Mutating an antibody Fv against a HicA family toxin

An isoleucine on a strand of the target lies at the centre of this site, with a glycine-rich turn just beyond it and tyrosines and arginines on either side. The target is an addiction module toxin of the HicA family, from unclassified Candidatus Melainabacteria. Every structure and outcome here comes from computation, and no affinity has been measured.

Target sequence: MTSIEKLTNKILNNQNDVKINELIKFMEYHGFTYRIGSKGHYIFRKGEKRVGAAVDHPSKRVKSFYVKDCIKMIQEK

Starting Fv: VH: EVQLVESGGGLVKPGGSLRLSCAASGYTISDDVTHWVRQAPGKGLEWIGYIFDFVDSTHYNEKFKTRFTISVDKAKNSAYLQMNSLRAEDTAVYYCTRLVDDGFDFGYWGQGTLVTVSS VL: DIQMTQSPSSLSASVGDRVTITCRASEDIYKYLAWYQQKPGKVPKLLIYDASSLETGVPSRFSGTGSGTDYTLTISSLQPEDVATYFCQQSYGLPTTFGQGTKLEIK

HC and LC denote the binder's heavy and light chains, each numbered sequentially. Each step mutates the template, meaning the best design so far, and is compared with it.

Step 1. The predicted binding of HC p.Phe52Ala parallels that of the template. In CDR-H2, the phenylalanine lies against target Ile36, Gly40, Tyr42 and Val55, whereas alanine reaches only Ile36. New contacts, including a salt bridge from HC Asp56 to target Lys60, may offset the loss. The template is unchanged.

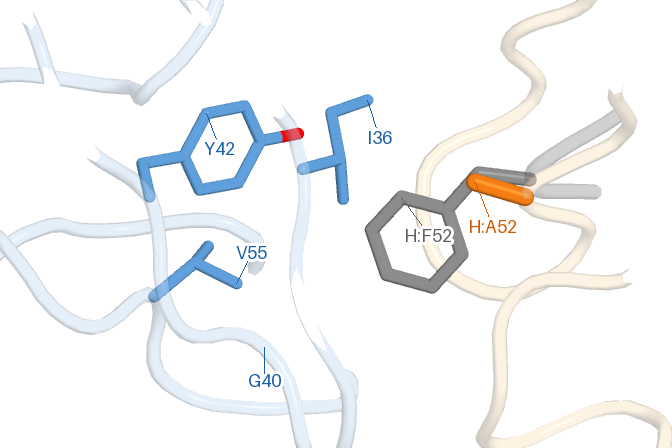
HC p.Phe52Ala beside target Ile36, Gly40, Tyr42 and Val55, with the old side chain gray, the new one orange and target residues blue. Here and below, any dashes link polar atoms that lie close in one sampled model; the description keeps to bonds found in a majority of the models.

Step 2. HC p.Phe52Asp + p.Leu99Tyr greatly weakens predicted affinity. No reliable pose emerges. Aspartate would put a charge against a largely nonpolar patch, and tyrosine might crowd target Gly37 and Ser38, where the CDR-H3 leucine rests. Either could be responsible, and neither is kept.

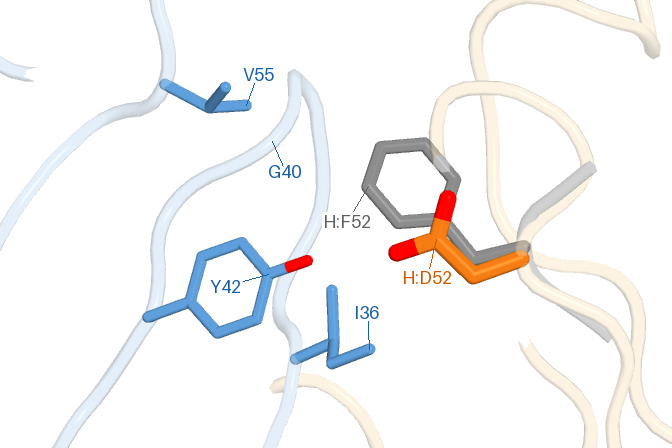
HC p.Phe52Asp, laid onto the template's pose, with target Ile36, Gly40, Tyr42 and Val55.

Step 3. The affinity of HC p.Val55Phe + p.Ser57Arg is estimated to be far lower than the template's. In CDR-H2, the valine sits against target Ile20, and the serine only grazes target Tyr34 and Ile36. The variant cannot be placed with confidence, perhaps because these larger side chains lack room. Both are discarded.

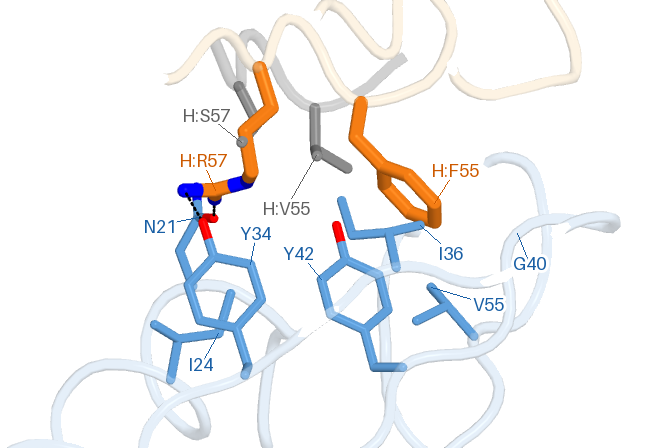
HC p.Val55Phe + p.Ser57Arg with target Asn21, Ile24, Tyr34, Ile36, Gly40, Tyr42 and Val55.

Step 4. HC p.Val100Leu + LC p.Tyr32Phe is a predicted regression from the template. The CDR-H3 valine scarcely meets target Ser38, while the leucine's backbone hydrogen-bonds to it. In CDR-L1, phenylalanine keeps the tyrosine's contact with target Arg45 and adds target Arg50. These contacts do not explain the decline, and the pair is dropped.

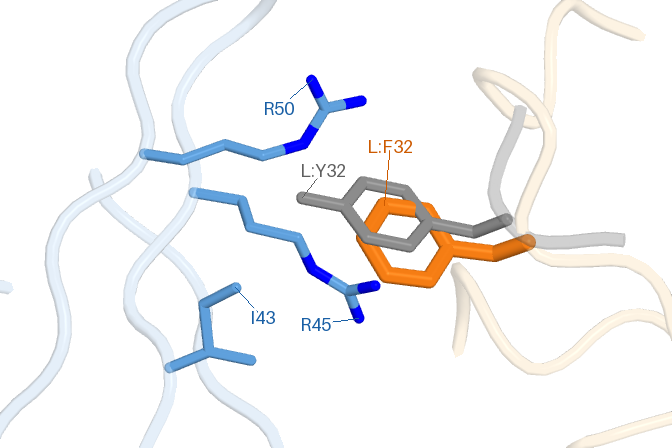
LC p.Tyr32Phe with target Ile43, Arg45 and Arg50.

Step 5. Under HC p.Phe52Gly + LC p.Gly93Ser, interaction with the target is expected to be strongly disfavoured. The variant has no dependable pose. Since alanine is tolerated at HC 52, losing the ring alone seems an insufficient reason. Glycine may loosen CDR-H2, or serine may disturb CDR-L3, where LC Gly93 has no lasting target contact. The template stays.

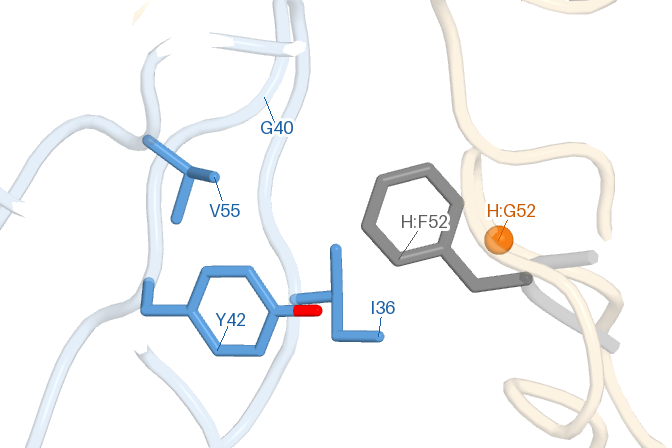
HC p.Phe52Gly with target Ile36, Gly40, Tyr42 and Val55.

Step 6. The modelled interface of HC p.Val55Thr + p.Ser57Glu is likely better than the template's. Threonine exchanges valine's contact with target Ile20 for a hydrogen bond to target Tyr42. Glutamate reaches further than serine, lying along target Tyr34, Ile36 and Tyr42 and hydrogen-bonding to both tyrosines. Their hydroxyls appear to welcome polar partners, although the credit cannot be divided between the mutations. This variant becomes the template.

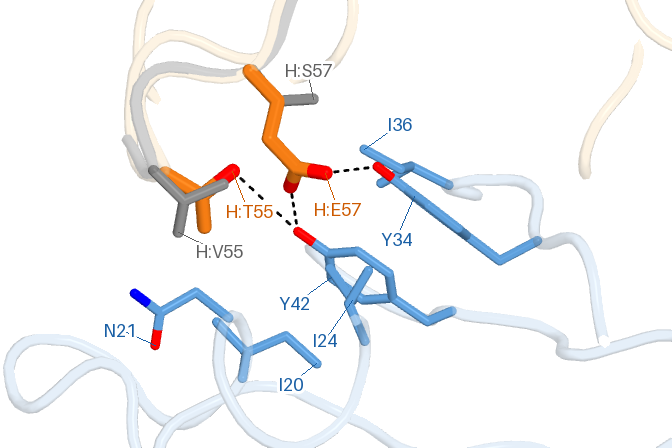
HC p.Val55Thr + p.Ser57Glu with target Ile20, Asn21, Ile24, Tyr34, Ile36 and Tyr42.

Step 7. HC p.Phe106Leu + LC p.Tyr92Leu outperforms the template in predicted binding. Neither residue at HC 106, in CDR-H3, holds a steady target contact. In CDR-L3, leucine still rests on target Arg45 but gives up the tyrosine's hydrogen bonds to target Arg35 and Gly47. Meanwhile LC Tyr32 and Ser91 gain contacts with that Arg35, and HC Thr55 meets target Ile20. The benefit may come from this resettling, though the contacts give no clear answer. Both mutations are carried forward.

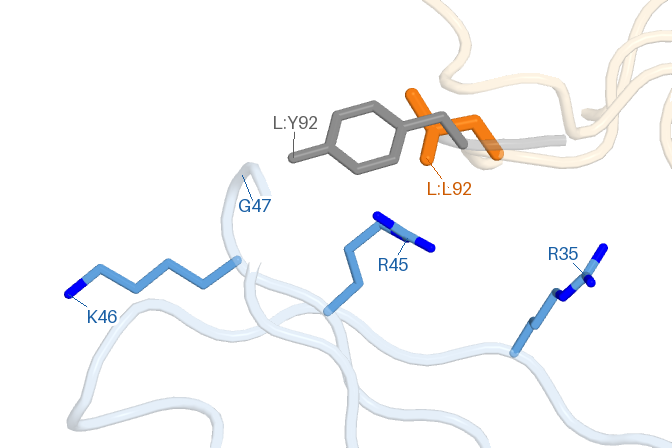
LC p.Tyr92Leu with target Arg35, Arg45, Lys46 and Gly47.

Step 8. HC p.Leu99Arg sharply weakens predicted affinity. The leucine lies against target Gly37, and with arginine no trustworthy pose is found. As with the tyrosine in step 2, a larger, more polar side chain probably fits poorly so close to the target's backbone. Leucine stays.

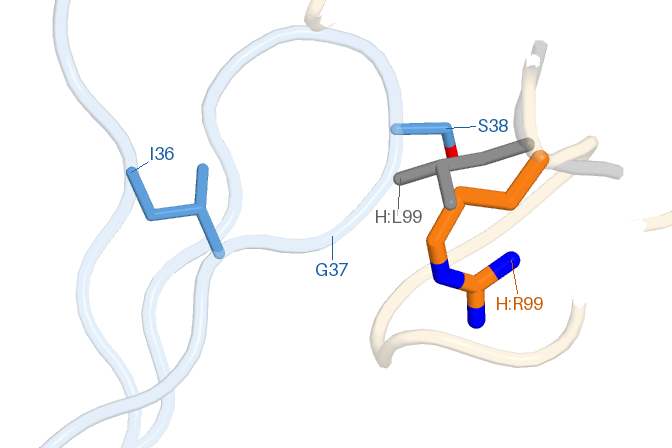
HC p.Leu99Arg, laid onto the template's pose, with target Ile36, Gly37 and Ser38.

Step 9. The affinity of HC p.His59Ser is estimated to be close to the template's. This CDR-H2 histidine hydrogen-bonds to target Tyr34, and serine makes no consistent contact. The bond seems dispensable, possibly because HC Glu57 also engages that tyrosine. The mutation is not adopted.

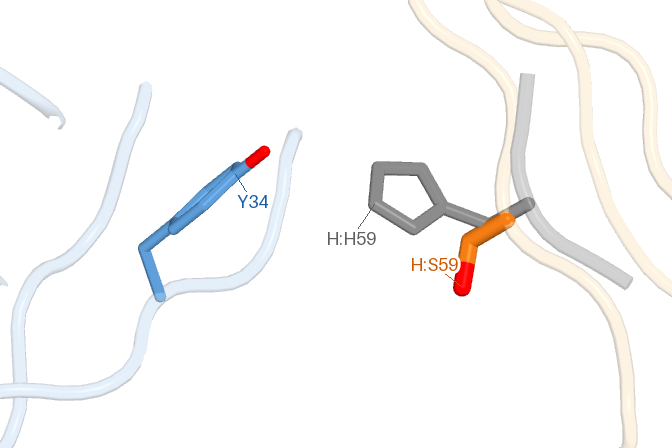
HC p.His59Ser with target Tyr34.

Step 10. HC p.Phe104Ser + LC p.Leu92Glu is a large computed regression from the template. The CDR-H3 phenylalanine spreads across target Arg35, Ile36, Gly37 and Ile43, while the leucine touches target Arg45. No convincing pose remains. Serine could not cover the ring's footprint, which is a plausible cause, but the glutamate may also contribute. Neither is retained.

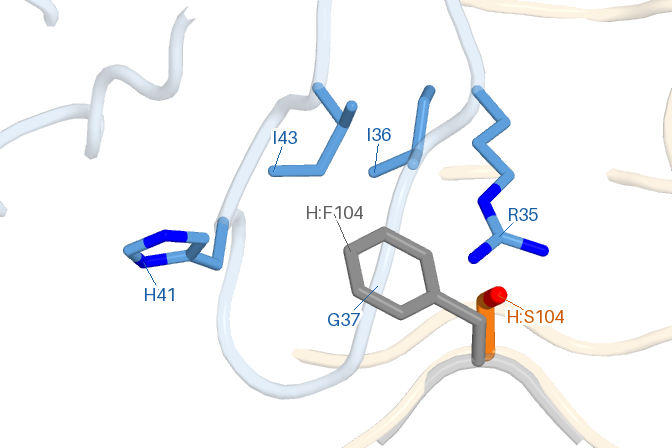
HC p.Phe104Ser, laid onto the template's pose, with target Arg35, Ile36, Gly37, His41 and Ile43.

Step 11. Under HC p.Val33Phe + p.Gly103Phe, interaction is predicted to be heavily disfavoured. The CDR-H1 valine sits on target Ile36, and the CDR-H3 glycine forms a backbone-to-backbone hydrogen bond with target Ser38. The variant's placement is uncertain, and a ring at either position could obstruct such a close approach. The template stands.

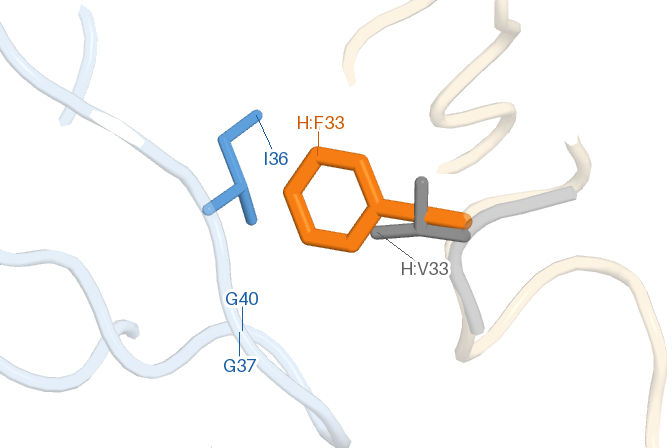
HC p.Val33Phe, laid onto the template's pose, with target Ile36, Gly37 and Gly40.

Step 12. The modelled interface of LC p.Tyr32Glu is likely better than the template's. Tyrosine lies against target Arg35 and Arg45, whereas glutamate forms salt bridges with both. That Arg35 also gains a salt bridge from HC Asp105 and a hydrogen bond from the HC Phe104 backbone, though it loses its hydrogen bond to LC Ser91. This single mutation suggests that the arginines prefer an opposite charge to an aromatic ring. It enters the template.

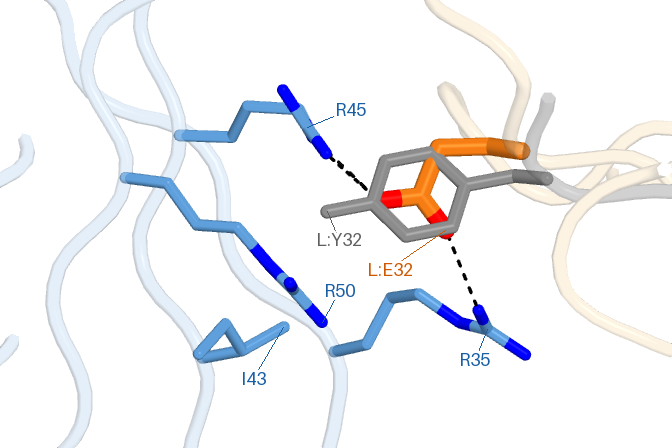
LC p.Tyr32Glu with target Arg35, Ile43, Arg45 and Arg50.

Step 13. HC p.Glu57Gly + LC p.Tyr30Asn falls far short of the template in predicted binding. Glycine removes the side chain that bonds to target Tyr34 and Tyr42, and asparagine replaces a CDR-L1 ring that rests on target Gly47 and Glu48. No reliable pose results, and either loss could matter. The pair is set aside.

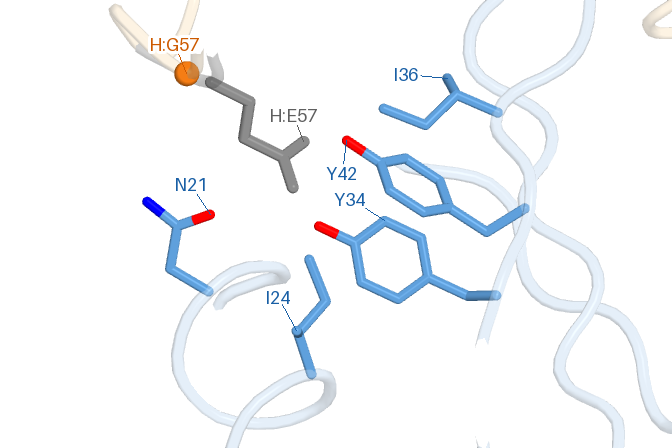
HC p.Glu57Gly, laid onto the template's pose, with target Asn21, Ile24, Tyr34, Ile36 and Tyr42.

Step 14. HC p.Glu57Ile + LC p.Tyr30Ala greatly weakens predicted affinity. Neither new residue keeps a stable target contact. The binder shifts, and the salt bridge from HC Asp105 to target Arg35 is lost. Isoleucine cannot supply glutamate's hydrogen bonds, nor alanine the tyrosine's surface, but their separate effects are unknown. The template is kept.

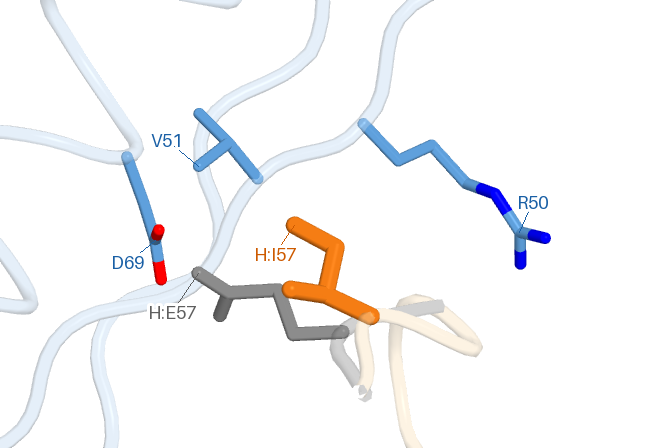
HC p.Glu57Ile, with the old binder laid onto the new pose, and target Arg50, Val51 and Asp69.

Step 15. The affinity of HC p.Glu57Arg is estimated to be much lower than the template's. The glutamate's bonds to target Tyr34 and Tyr42 give way to an uncertain pose. Arginine is longer, positive and a poor hydrogen-bond acceptor, so it probably cannot fill the same role. Its effect alone here suggests that it also contributes in step 3. Glutamate remains.

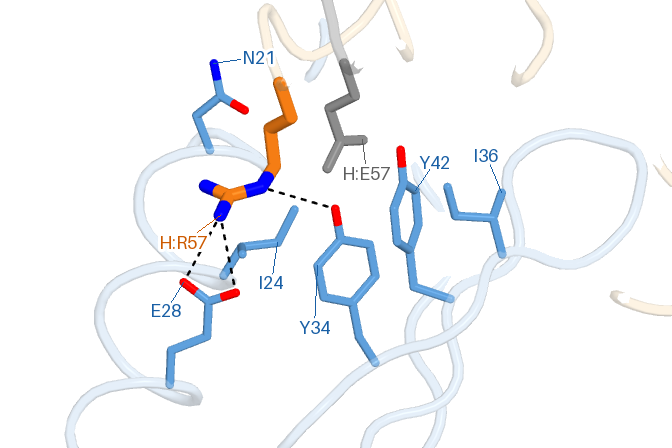
HC p.Glu57Arg with target Asn21, Ile24, Glu28, Tyr34, Ile36 and Tyr42.

Step 16. HC p.Val100Glu + LC p.Glu32Tyr is a steep predicted regression from the template. HC 100 only brushes target Ser38 with either side chain. The restored tyrosine touches target Arg35 and Arg45 without the salt bridges, and HC Asp105 loses its bridge too. Undoing step 12 likely explains part of the fall, while the new glutamate may add to it, as HC Asp101 also loses its bond to target Ser38. Neither mutation is kept.

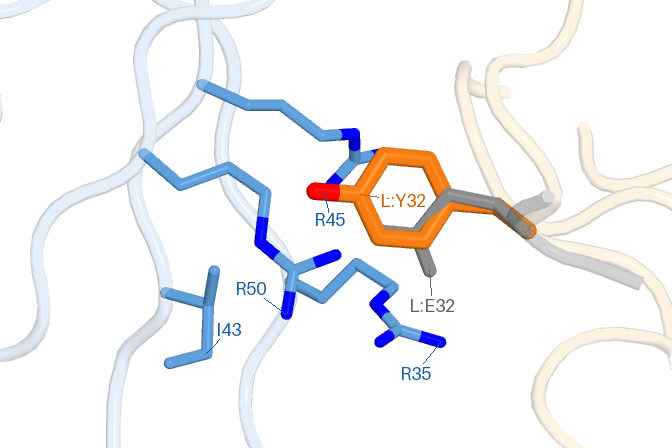
LC p.Glu32Tyr with target Arg35, Ile43, Arg45 and Arg50.

The best design is the template from step 12, carrying HC p.Val55Thr + p.Ser57Glu + p.Phe106Leu and LC p.Tyr32Glu + p.Tyr92Leu. Its predicted binding is far better than that of the starting Fv, and its interface is modelled with confidence.

Final Fv: VH: EVQLVESGGGLVKPGGSLRLSCAASGYTISDDVTHWVRQAPGKGLEWIGYIFDFTDETHYNEKFKTRFTISVDKAKNSAYLQMNSLRAEDTAVYYCTRLVDDGFDLGYWGQGTLVTVSS VL: DIQMTQSPSSLSASVGDRVTITCRASEDIYKELAWYQQKPGKVPKLLIYDASSLETGVPSRFSGTGSGTDYTLTISSLQPEDVATYFCQQSLGLPTTFGQGTKLEIK

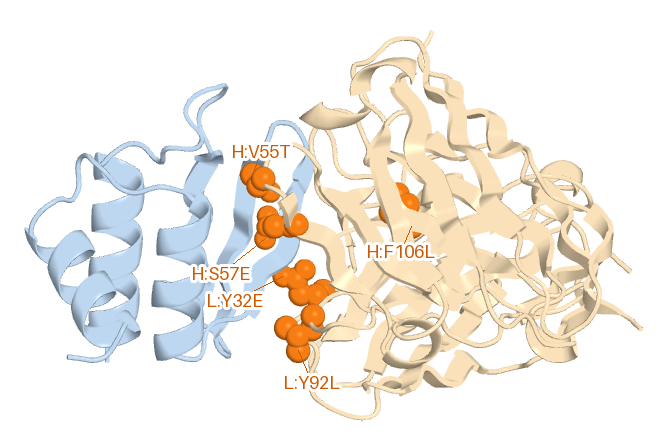
The whole final complex, with the target pale blue, the binder pale orange and side chains that differ from the start as orange spheres.

The predictions favour a nonpolar centre flanked by well-placed polar groups. Around target Ile36, Gly37 and Ser38, they support keeping HC Val33, Leu99 and Phe104 for close packing, and HC Gly103 for backbone pairing. Target Tyr34 and Tyr42 are best served by hydrogen-bond partners, here HC Glu57 together with Thr55. Target Arg35 and Arg45 call for acidic side chains, as LC Glu32 shows most directly, with support from HC Asp105. LC Tyr30 is worth retaining against target Gly47 and Glu48, although it is never changed alone. HC 52 tolerates alanine and HC 59 tolerates serine.

The clearest things to avoid are arginine at HC 57 or HC 99. On the less certain evidence of paired mutations, the predictions also discourage new rings at HC 33 or HC 103, a small residue at HC 104, and aspartate or glycine at HC 52.